The target is a polyketide cyclase from Mycobacterium: MILTADRQIAASPAAVWELLVDLDAWPKWGPTIRGARLDEPHTELGLHATGMVQTSLLVSAPFEVTEFDPGRSWAWKVAGVPATRHRVDPVGDGARVSMSVPWWAAPYLTVCSIAVRRIDAMLTGA

The starting binder is a nanobody, numbered sequentially along its chain: DVQLQESGGGLVQAGGSLRLSCAASGSISSFVAVGWWRQAPGKEREFVARIIARRYTSLADSVKGRFTISIDSAENTLALQMNRLKPEDTAVYYCFASDRTGYWGQGTQVTVSS

Modelled complex:
Amino acid sequence: MILTADRQIAASPAAVWELLVDLDAWPKWGPTIRGARLDEPHTELGLHATGMVQTSLLVSAPFEVTEFDPGRSWAWKVAGVPATRHRVDPVGDGARVSMSVPWWAAPYLTVCSIAVRRIDAMLTGA
Amino acid sequence: DVQLQESGGGLVQAGGSLRLSCAASGSISSFVAVGWWRQAPGKEREFVARIIARRYTSLADSVKGRFTISIDSAENTLALQMNRLKPEDTAVYYCFASDRTGYWGQGTQVTVSS
Repeated sequence: MILTADRQIAASPAAVWELLVDLDAWPKWGPTIRGARLDEPHTELGLHATGMVQTSLLVSAPFEVTEFDPGRSWAWKVAGVPATRHRVDPVGDGARVSMSVPWWAAPYLTVCSIAVRRIDAMLTGA
Repeated sequence: DVQLQESGGGLVQAGGSLRLSCAASGSISSFVAVGWWRQAPGKEREFVARIIARRYTSLADSVKGRFTISIDSAENTLALQMNRLKPEDTAVYYCFASDRTGYWGQGTQVTVSS
């Protein structure tokens, strides 16, 4: 059972996607993220890319990208635990961004809801 | 507290060119997204152009091939070069920049006469 927060955004799917895969943008839309970096030799997000994510509680955790469909979706494990799945779909002239968590992480859905609202604000000023 | 100031609007004949500039109170390069929107009288505000992460450029279909968006790091400005202007480009043009939240400028009027 997968729980999803989503939002329709008046911006192209490509614009949404660029925010989802830009590690420098993650702290801007991710309320629990203070920073992130990729391990060498990775220069961009991709399948099996690894790195470190710093949380708002000053805890750094390793991550690995476990799903990557360019322009559409990606998902990861953080500290070996399946975490969020990020997706963008075209809807008319705009996009729908979705962030999903396993059912046992239901409280994190509130964080995902904030994140999708921030992405909309970052792209459209909403 | 971010302040955005547009300049460069005015009256131009159809077929002409105009360059808009937007100055930010902080570094324009520090924003995740920067861009331009416009609003014609009696219409909703519409997207014109945007740069994401200083490199991913999008333009509205109605302006592709005619408008160019760029960041001038030396002048700390966002620019919109508008070529082959048409009367339907007449609008108030707003600078937009975002970090965690979005900020709008006050707007600059562009009027294209036939």

Every structure and binding outcome here comes from prediction, and none has been measured.

## Round 1: Ile52Thr

The binder's Ile52, in CDR2, rests against target Ala15, Leu19 and Leu123. Is the Ile52Thr variant predicted to bind more strongly than its parent, the starting design?

No, much more weakly, so the parent stays. No reliable binding pose emerges, probably because threonine brings a hydroxyl into a nonpolar patch.

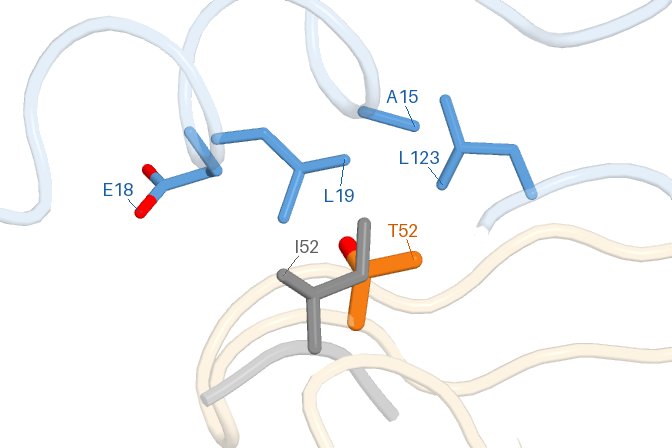
Ile52Thr, with the old side chain in gray, the new one in orange, and target Ala15, Glu18, Leu19 and Leu123 in blue. Here and below, any dashes link polar atoms that lie close in one sampled model; the description keeps to bonds found in a majority of the models.

## Round 2: Arg50Lys

Arg50, in CDR2, hydrogen-bonds to the backbone of target Leu123. Is predicted binding preserved in the Arg50Lys variant?

No, it is reduced, and arginine stays. The variant cannot be placed with confidence. Lysine keeps the charge but may lack the reach and geometry for that bond.

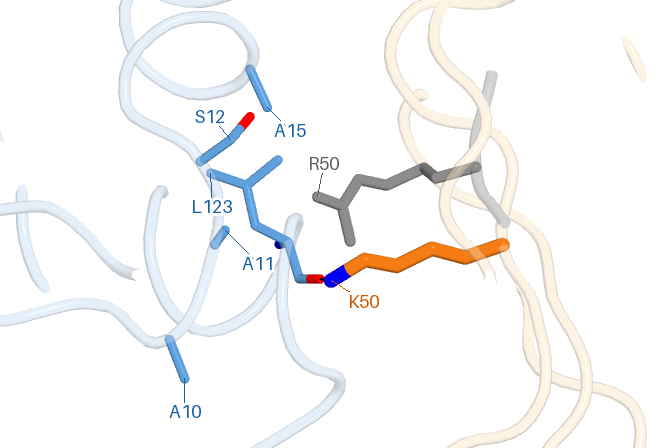
Arg50Lys beside target Ala10, Ala11, Ser12, Ala15 and Leu123.

## Round 3: Ile52Tyr and Phe96Leu

Ile52Tyr alters the binder's contact with target Ala15, Leu19 and Leu123, while Phe96Leu replaces a CDR3 ring lying along target Met122 through Gly125. Where does this variant stand relative to the parent?

Far behind in predicted binding, and neither substitution is kept. Its pose is uncertain. Tyrosine may crowd its site and leucine may cover less surface, but their effects cannot be separated.

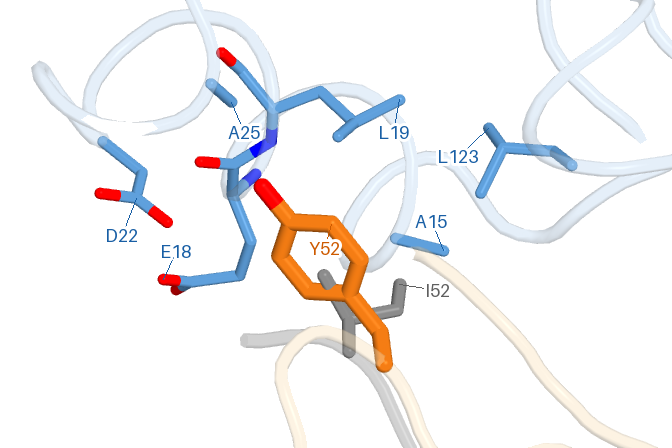
Ile52Tyr among target Ala15, Glu18, Leu19, Asp22, Ala25 and Leu123.

## Round 4: Asp99Met

Asp99, in CDR3, lies against target Lys28 and forms a salt bridge with it. What is the expected affinity change for Asp99Met?

A decrease, so the parent is retained. No convincing complex is modelled, plausibly because neutral methionine cannot pair with the lysine's charge.

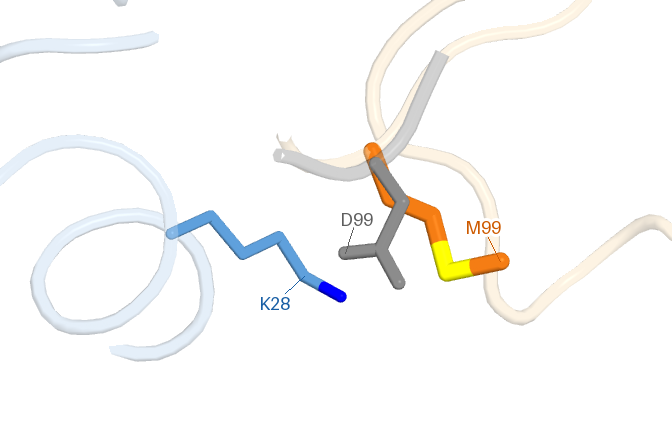
Asp99Met next to target Lys28.

## Round 5: Asp99Leu

Leucine has roughly the shape of the binder's Asp99, the partner of target Lys28. Does Asp99Leu impair predicted binding?

Yes, severely, and aspartate stays. The binder finds no dependable pose, which suggests that shape cannot stand in for a polar, charged group here.

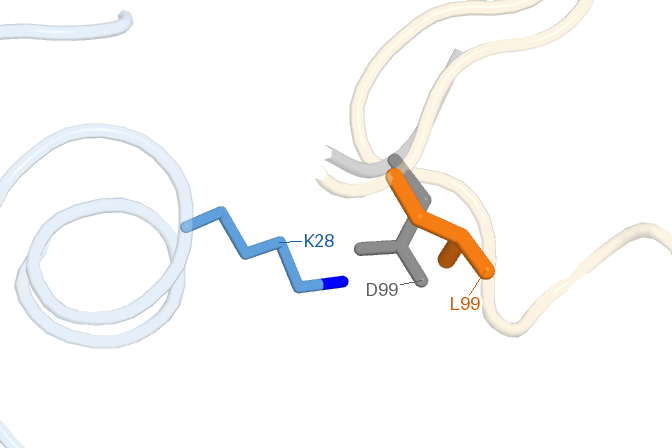
Asp99Leu next to target Lys28.

## Round 6: Arg100Gly

Arg100, in CDR3, hydrogen-bonds to the backbone of target Pro27 and touches Lys28, while sitting near the like charge of target Arg118. Is the Arg100Gly variant a stronger binder than the parent?

No, it is predicted to be much weaker and is dropped. Its placement is unresolved. Any relief from repulsion may be outweighed by lost contacts or a floppier loop.

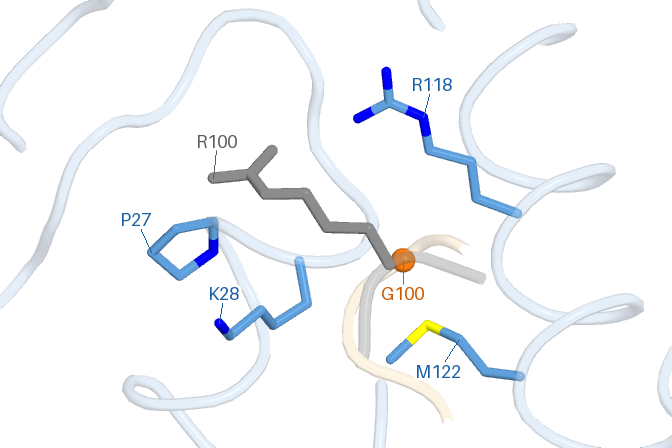
Arg100Gly with target Pro27, Lys28, Arg118 and Met122.

## Round 7: Asp99Pro

Asp99Pro puts a cyclic residue where the binder forms its salt bridge to target Lys28. Is binding preserved?

No, predicted binding falls sharply, and the parent stands. There is no trustworthy pose. Proline removes the charge, as methionine and leucine do, and may also distort CDR3.

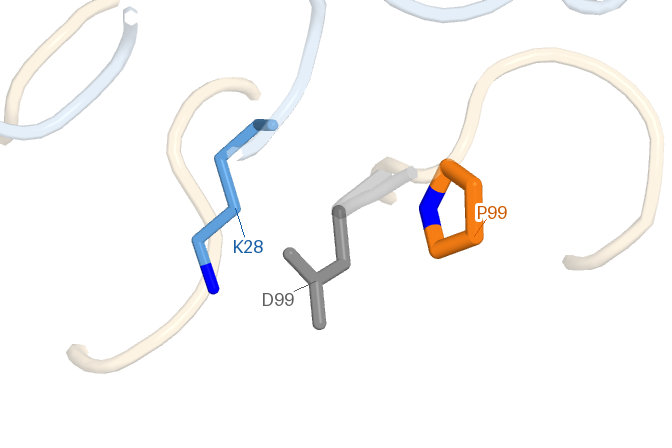
Asp99Pro, laid onto the parent's pose, near target Lys28.

## Round 8: Ile52Val

Ile52Val trims one carbon from the binder side chain facing target Ala15, Leu19 and Leu123. Where does the variant stand against the parent?

Far ahead in predicted binding, and it becomes the parent. Val52 touches target Leu19 and Leu123. A smaller nonpolar group may seat more comfortably between the helices, though the contacts alone do not explain so large a gain.

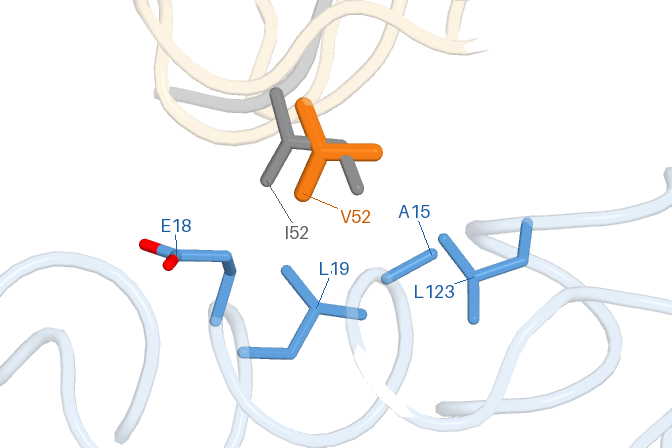
Ile52Val facing target Ala15, Glu18, Leu19 and Leu123.

## Round 9: Val52Lys

The binder's Val52 now nestles against target Leu19 and Leu123. What affinity change is expected for Val52Lys?

A large decrease, so valine stays. No clear binding mode appears, likely because a long, charged side chain is costly to bury between leucines.

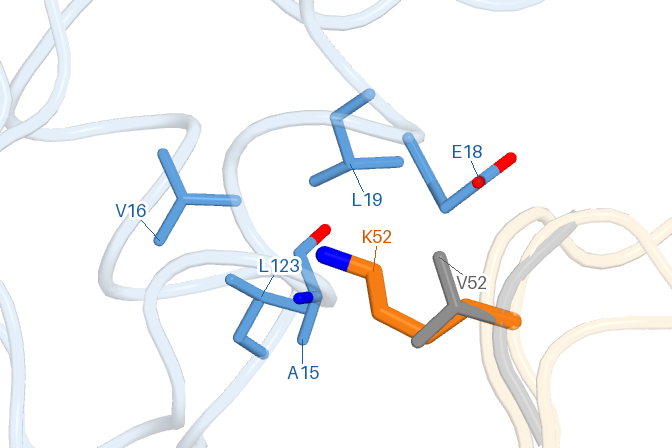
Val52Lys, laid onto the parent's pose, with target Ala15, Val16, Glu18, Leu19 and Leu123.

## Round 10: Arg55Tyr and Phe96Ile

Arg55, in CDR2, forms a salt bridge with target Glu18, and the binder's Phe96 covers target Met122 through Gly125. Do Arg55Tyr and Phe96Ile together impair binding?

Yes, predicted binding is badly impaired, and both are discarded. The pose is unreliable. Losing the charge pair, the phenylalanine ring or both could be responsible.

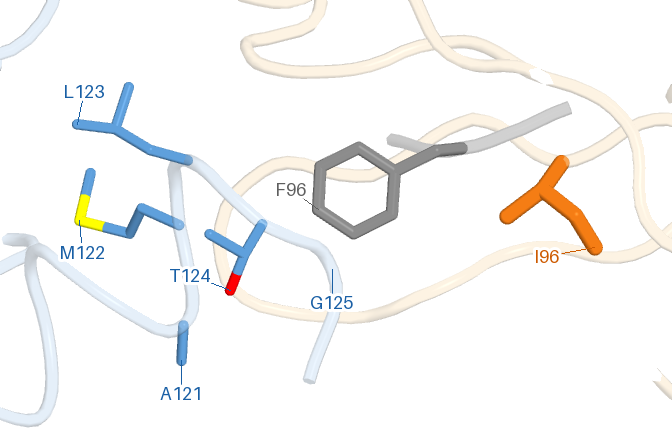
Phe96Ile along target Ala121 through Gly125.

## Round 11: Ala33Val

Ala33, in CDR1, only grazes target Met122. Is the Ala33Val variant predicted to bind more strongly than the parent?

Yes, more strongly, and it is carried forward. Val33 meets target Met122 and Leu123, probably filling spare hydrophobic space. Elsewhere, the binder's Tyr56 gains a hydrogen bond to target Ser12, while its Phe96 loses touch with target Leu123 and Thr124.

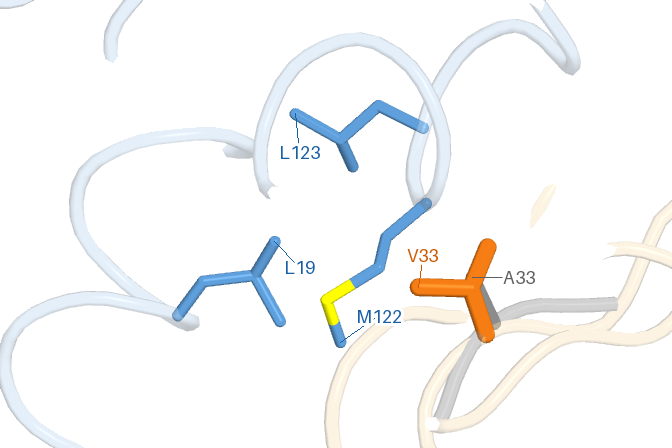
Ala33Val with target Leu19, Met122 and Leu123.

## Round 12: Tyr56Trp

Tyr56, in CDR2, hydrogen-bonds to target Ser12 and lies over Ala14, Ala15 and Glu18. Is predicted binding preserved with Tyr56Trp?

No, it is reduced, and tyrosine stays. Tryptophan covers the same three residues without the hydrogen bond. The binder's Val52 also parts from target Leu123, and its Ala53 from target Asp22, so the larger ring may be nudging CDR2 out of place.

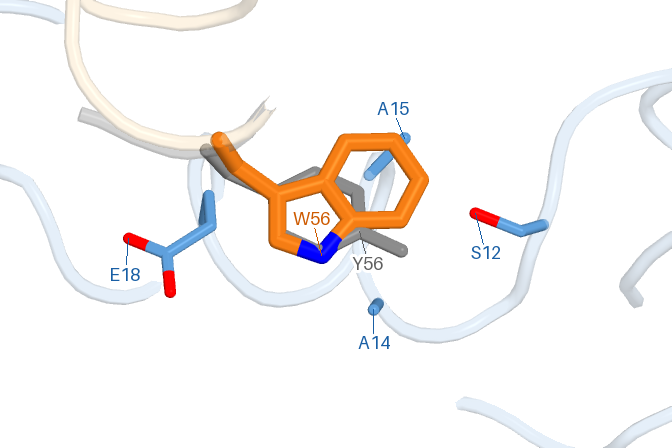
Tyr56Trp over target Ser12, Ala14, Ala15 and Glu18.

## Round 13: Ser58Asp and Gly102Gln

Neither Ser58 in CDR2 nor Gly102 in CDR3 makes a consistent target contact. Where do Ser58Asp and Gly102Gln together leave the binder relative to the parent?

Ahead in predicted binding, making this the new parent. Asp58 hydrogen-bonds to target Ser12, and Gln102 reaches target Ala121. The binder's Trp37 and Arg50 gain contacts with target Leu123 and Ala11 respectively, although its Asp61 nears the like charge of target Asp93. The wider footprint probably helps, but neither substitution can be credited alone.

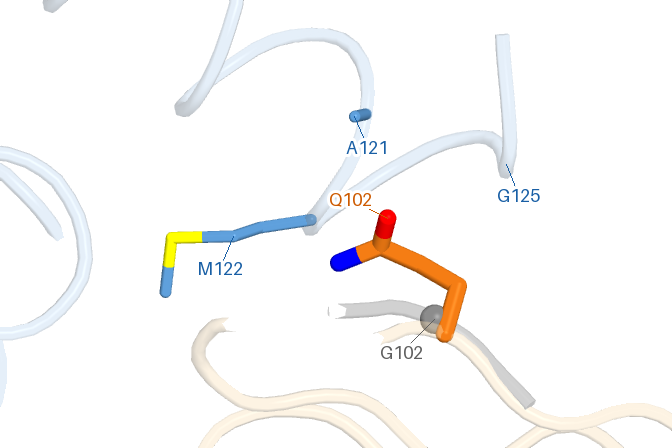
Gly102Gln near target Ala121, Met122 and Gly125.

## Round 14: Tyr56Ile

The binder's Tyr56 still bonds to target Ser12 and covers Ala14, Ala15 and Glu18. What is the expected affinity change for Tyr56Ile?

None to speak of, and the parent is kept. Isoleucine retains the packing but loses the hydrogen bond. Among several shifts, the binder's Arg50 and Asp58 gain bonds to the backbone of target Ala10 and Ser12 respectively, which may compensate.

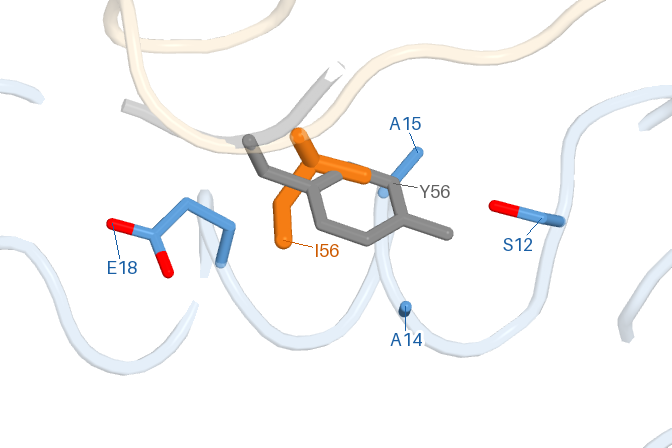
Tyr56Ile over target Ser12, Ala14, Ala15 and Glu18.

## Round 15: Tyr56Ile and Arg100Ser

Tyr56Ile again replaces the binder's ring beside target Ser12, while Arg100Ser shortens a side chain touching target Lys28 near Arg118. Does the pair impair binding?

No, predicted binding is left intact, and the parent remains. Ile56 packs as before, and Ser100 just brushes target Pro27 and Lys28. Arginine seems dispensable in this setting, so glycine's earlier cost may reflect flexibility, though that parent was different.

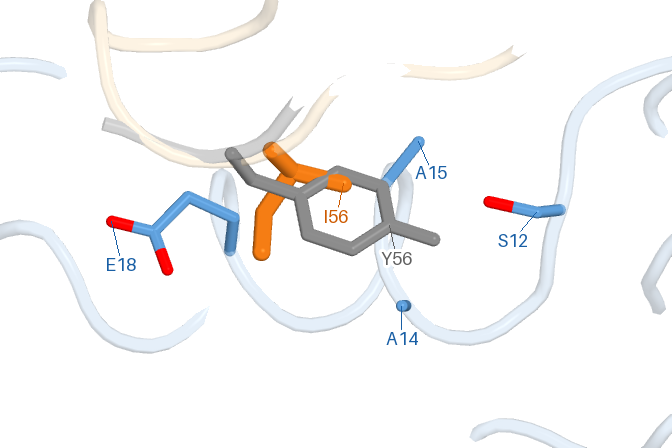
Tyr56Ile in the double variant, with target Ser12, Ala14, Ala15 and Glu18.

## Round 16: Arg54Ser

Arg54, in CDR2, makes only glancing contact with target Asp24. Is the Arg54Ser variant a stronger binder than the parent?

No, it is predicted to be equivalent and is not adopted. Serine makes no lasting contact, and the binder's Arg50 slips off target Ala11. Position 54 appears peripheral.

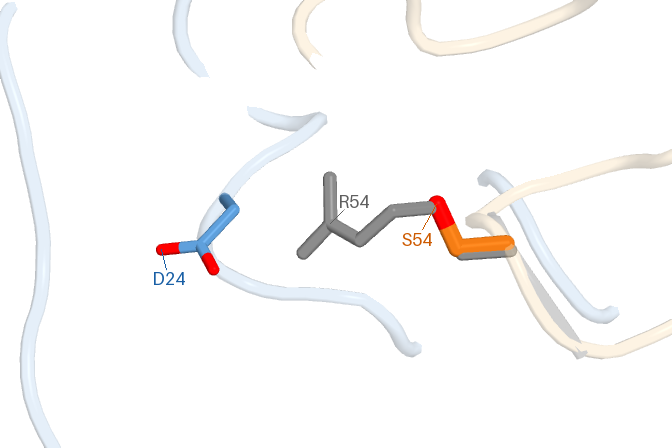
Arg54Ser near target Asp24.

## Round 17: Phe96Glu

The binder's Phe96 now rests on target Met122 and Gly125. Is predicted binding preserved in the Phe96Glu variant?

No, it is reduced, so phenylalanine stays. Glutamate scarcely reaches Met122. The binder's Trp37 and Val52 lose target Leu123 and its Arg50 loses Ala11, although its Val32 gains target Leu19 and Ala25. A carboxylate probably suits this nonpolar surface poorly.

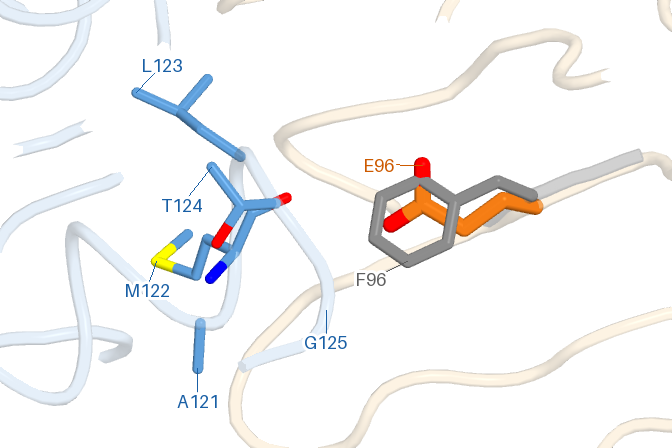
Phe96Glu along target Ala121 through Gly125.

## What this target wants

The best design comes from round 13 and carries Ala33Val, Ile52Val, Ser58Asp and Gly102Gln. Its interface is modelled with confidence, and it is predicted to bind far better than the start.

Its sequence is: DVQLQESGGGLVQAGGSLRLSCAASGSISSFVVVGWWRQAPGKEREFVARIVARRYTDLADSVKGRFTISIDSAENTLALQMNRLKPEDTAVYYCFASDRTQYWGQGTQVTVSS

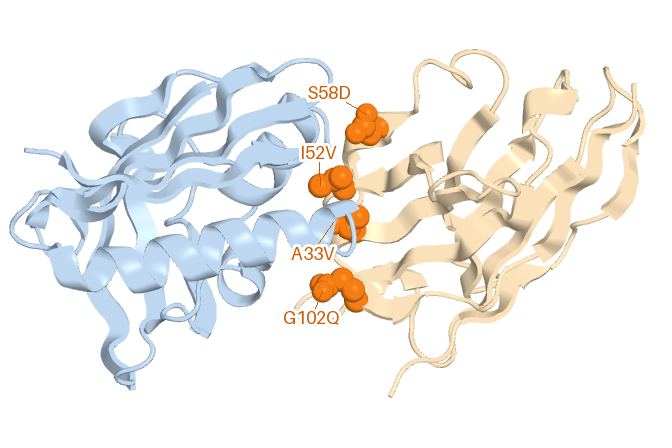
The final complex, with the target pale blue, the binder pale orange and the substituted side chains as orange spheres.

The predictions favor close nonpolar packing on target Ala15, Leu19, Met122 and Leu123, supplied by valines at binder positions 32, 33 and 52, with Trp37 and Phe96 alongside. Position 52 is especially particular, preferring a small, branched hydrocarbon.

Around that core, they favor the binder's Arg50 for its bond to the target backbone, and Asp99 beside target Lys28, although the final model shows that pair touching without a salt bridge. Asp58 and Gln102 help when introduced together. Arg55 pairs with target Glu18, but its contribution is never isolated. The binder tolerates serine at 54, isoleucine at 56 and, alongside that isoleucine, serine at 100.

The predictions argue against polar or charged groups at binder position 52, lysine at 50, tryptophan at 56, glutamate at 96, nonpolar replacements at 99 and glycine at 100.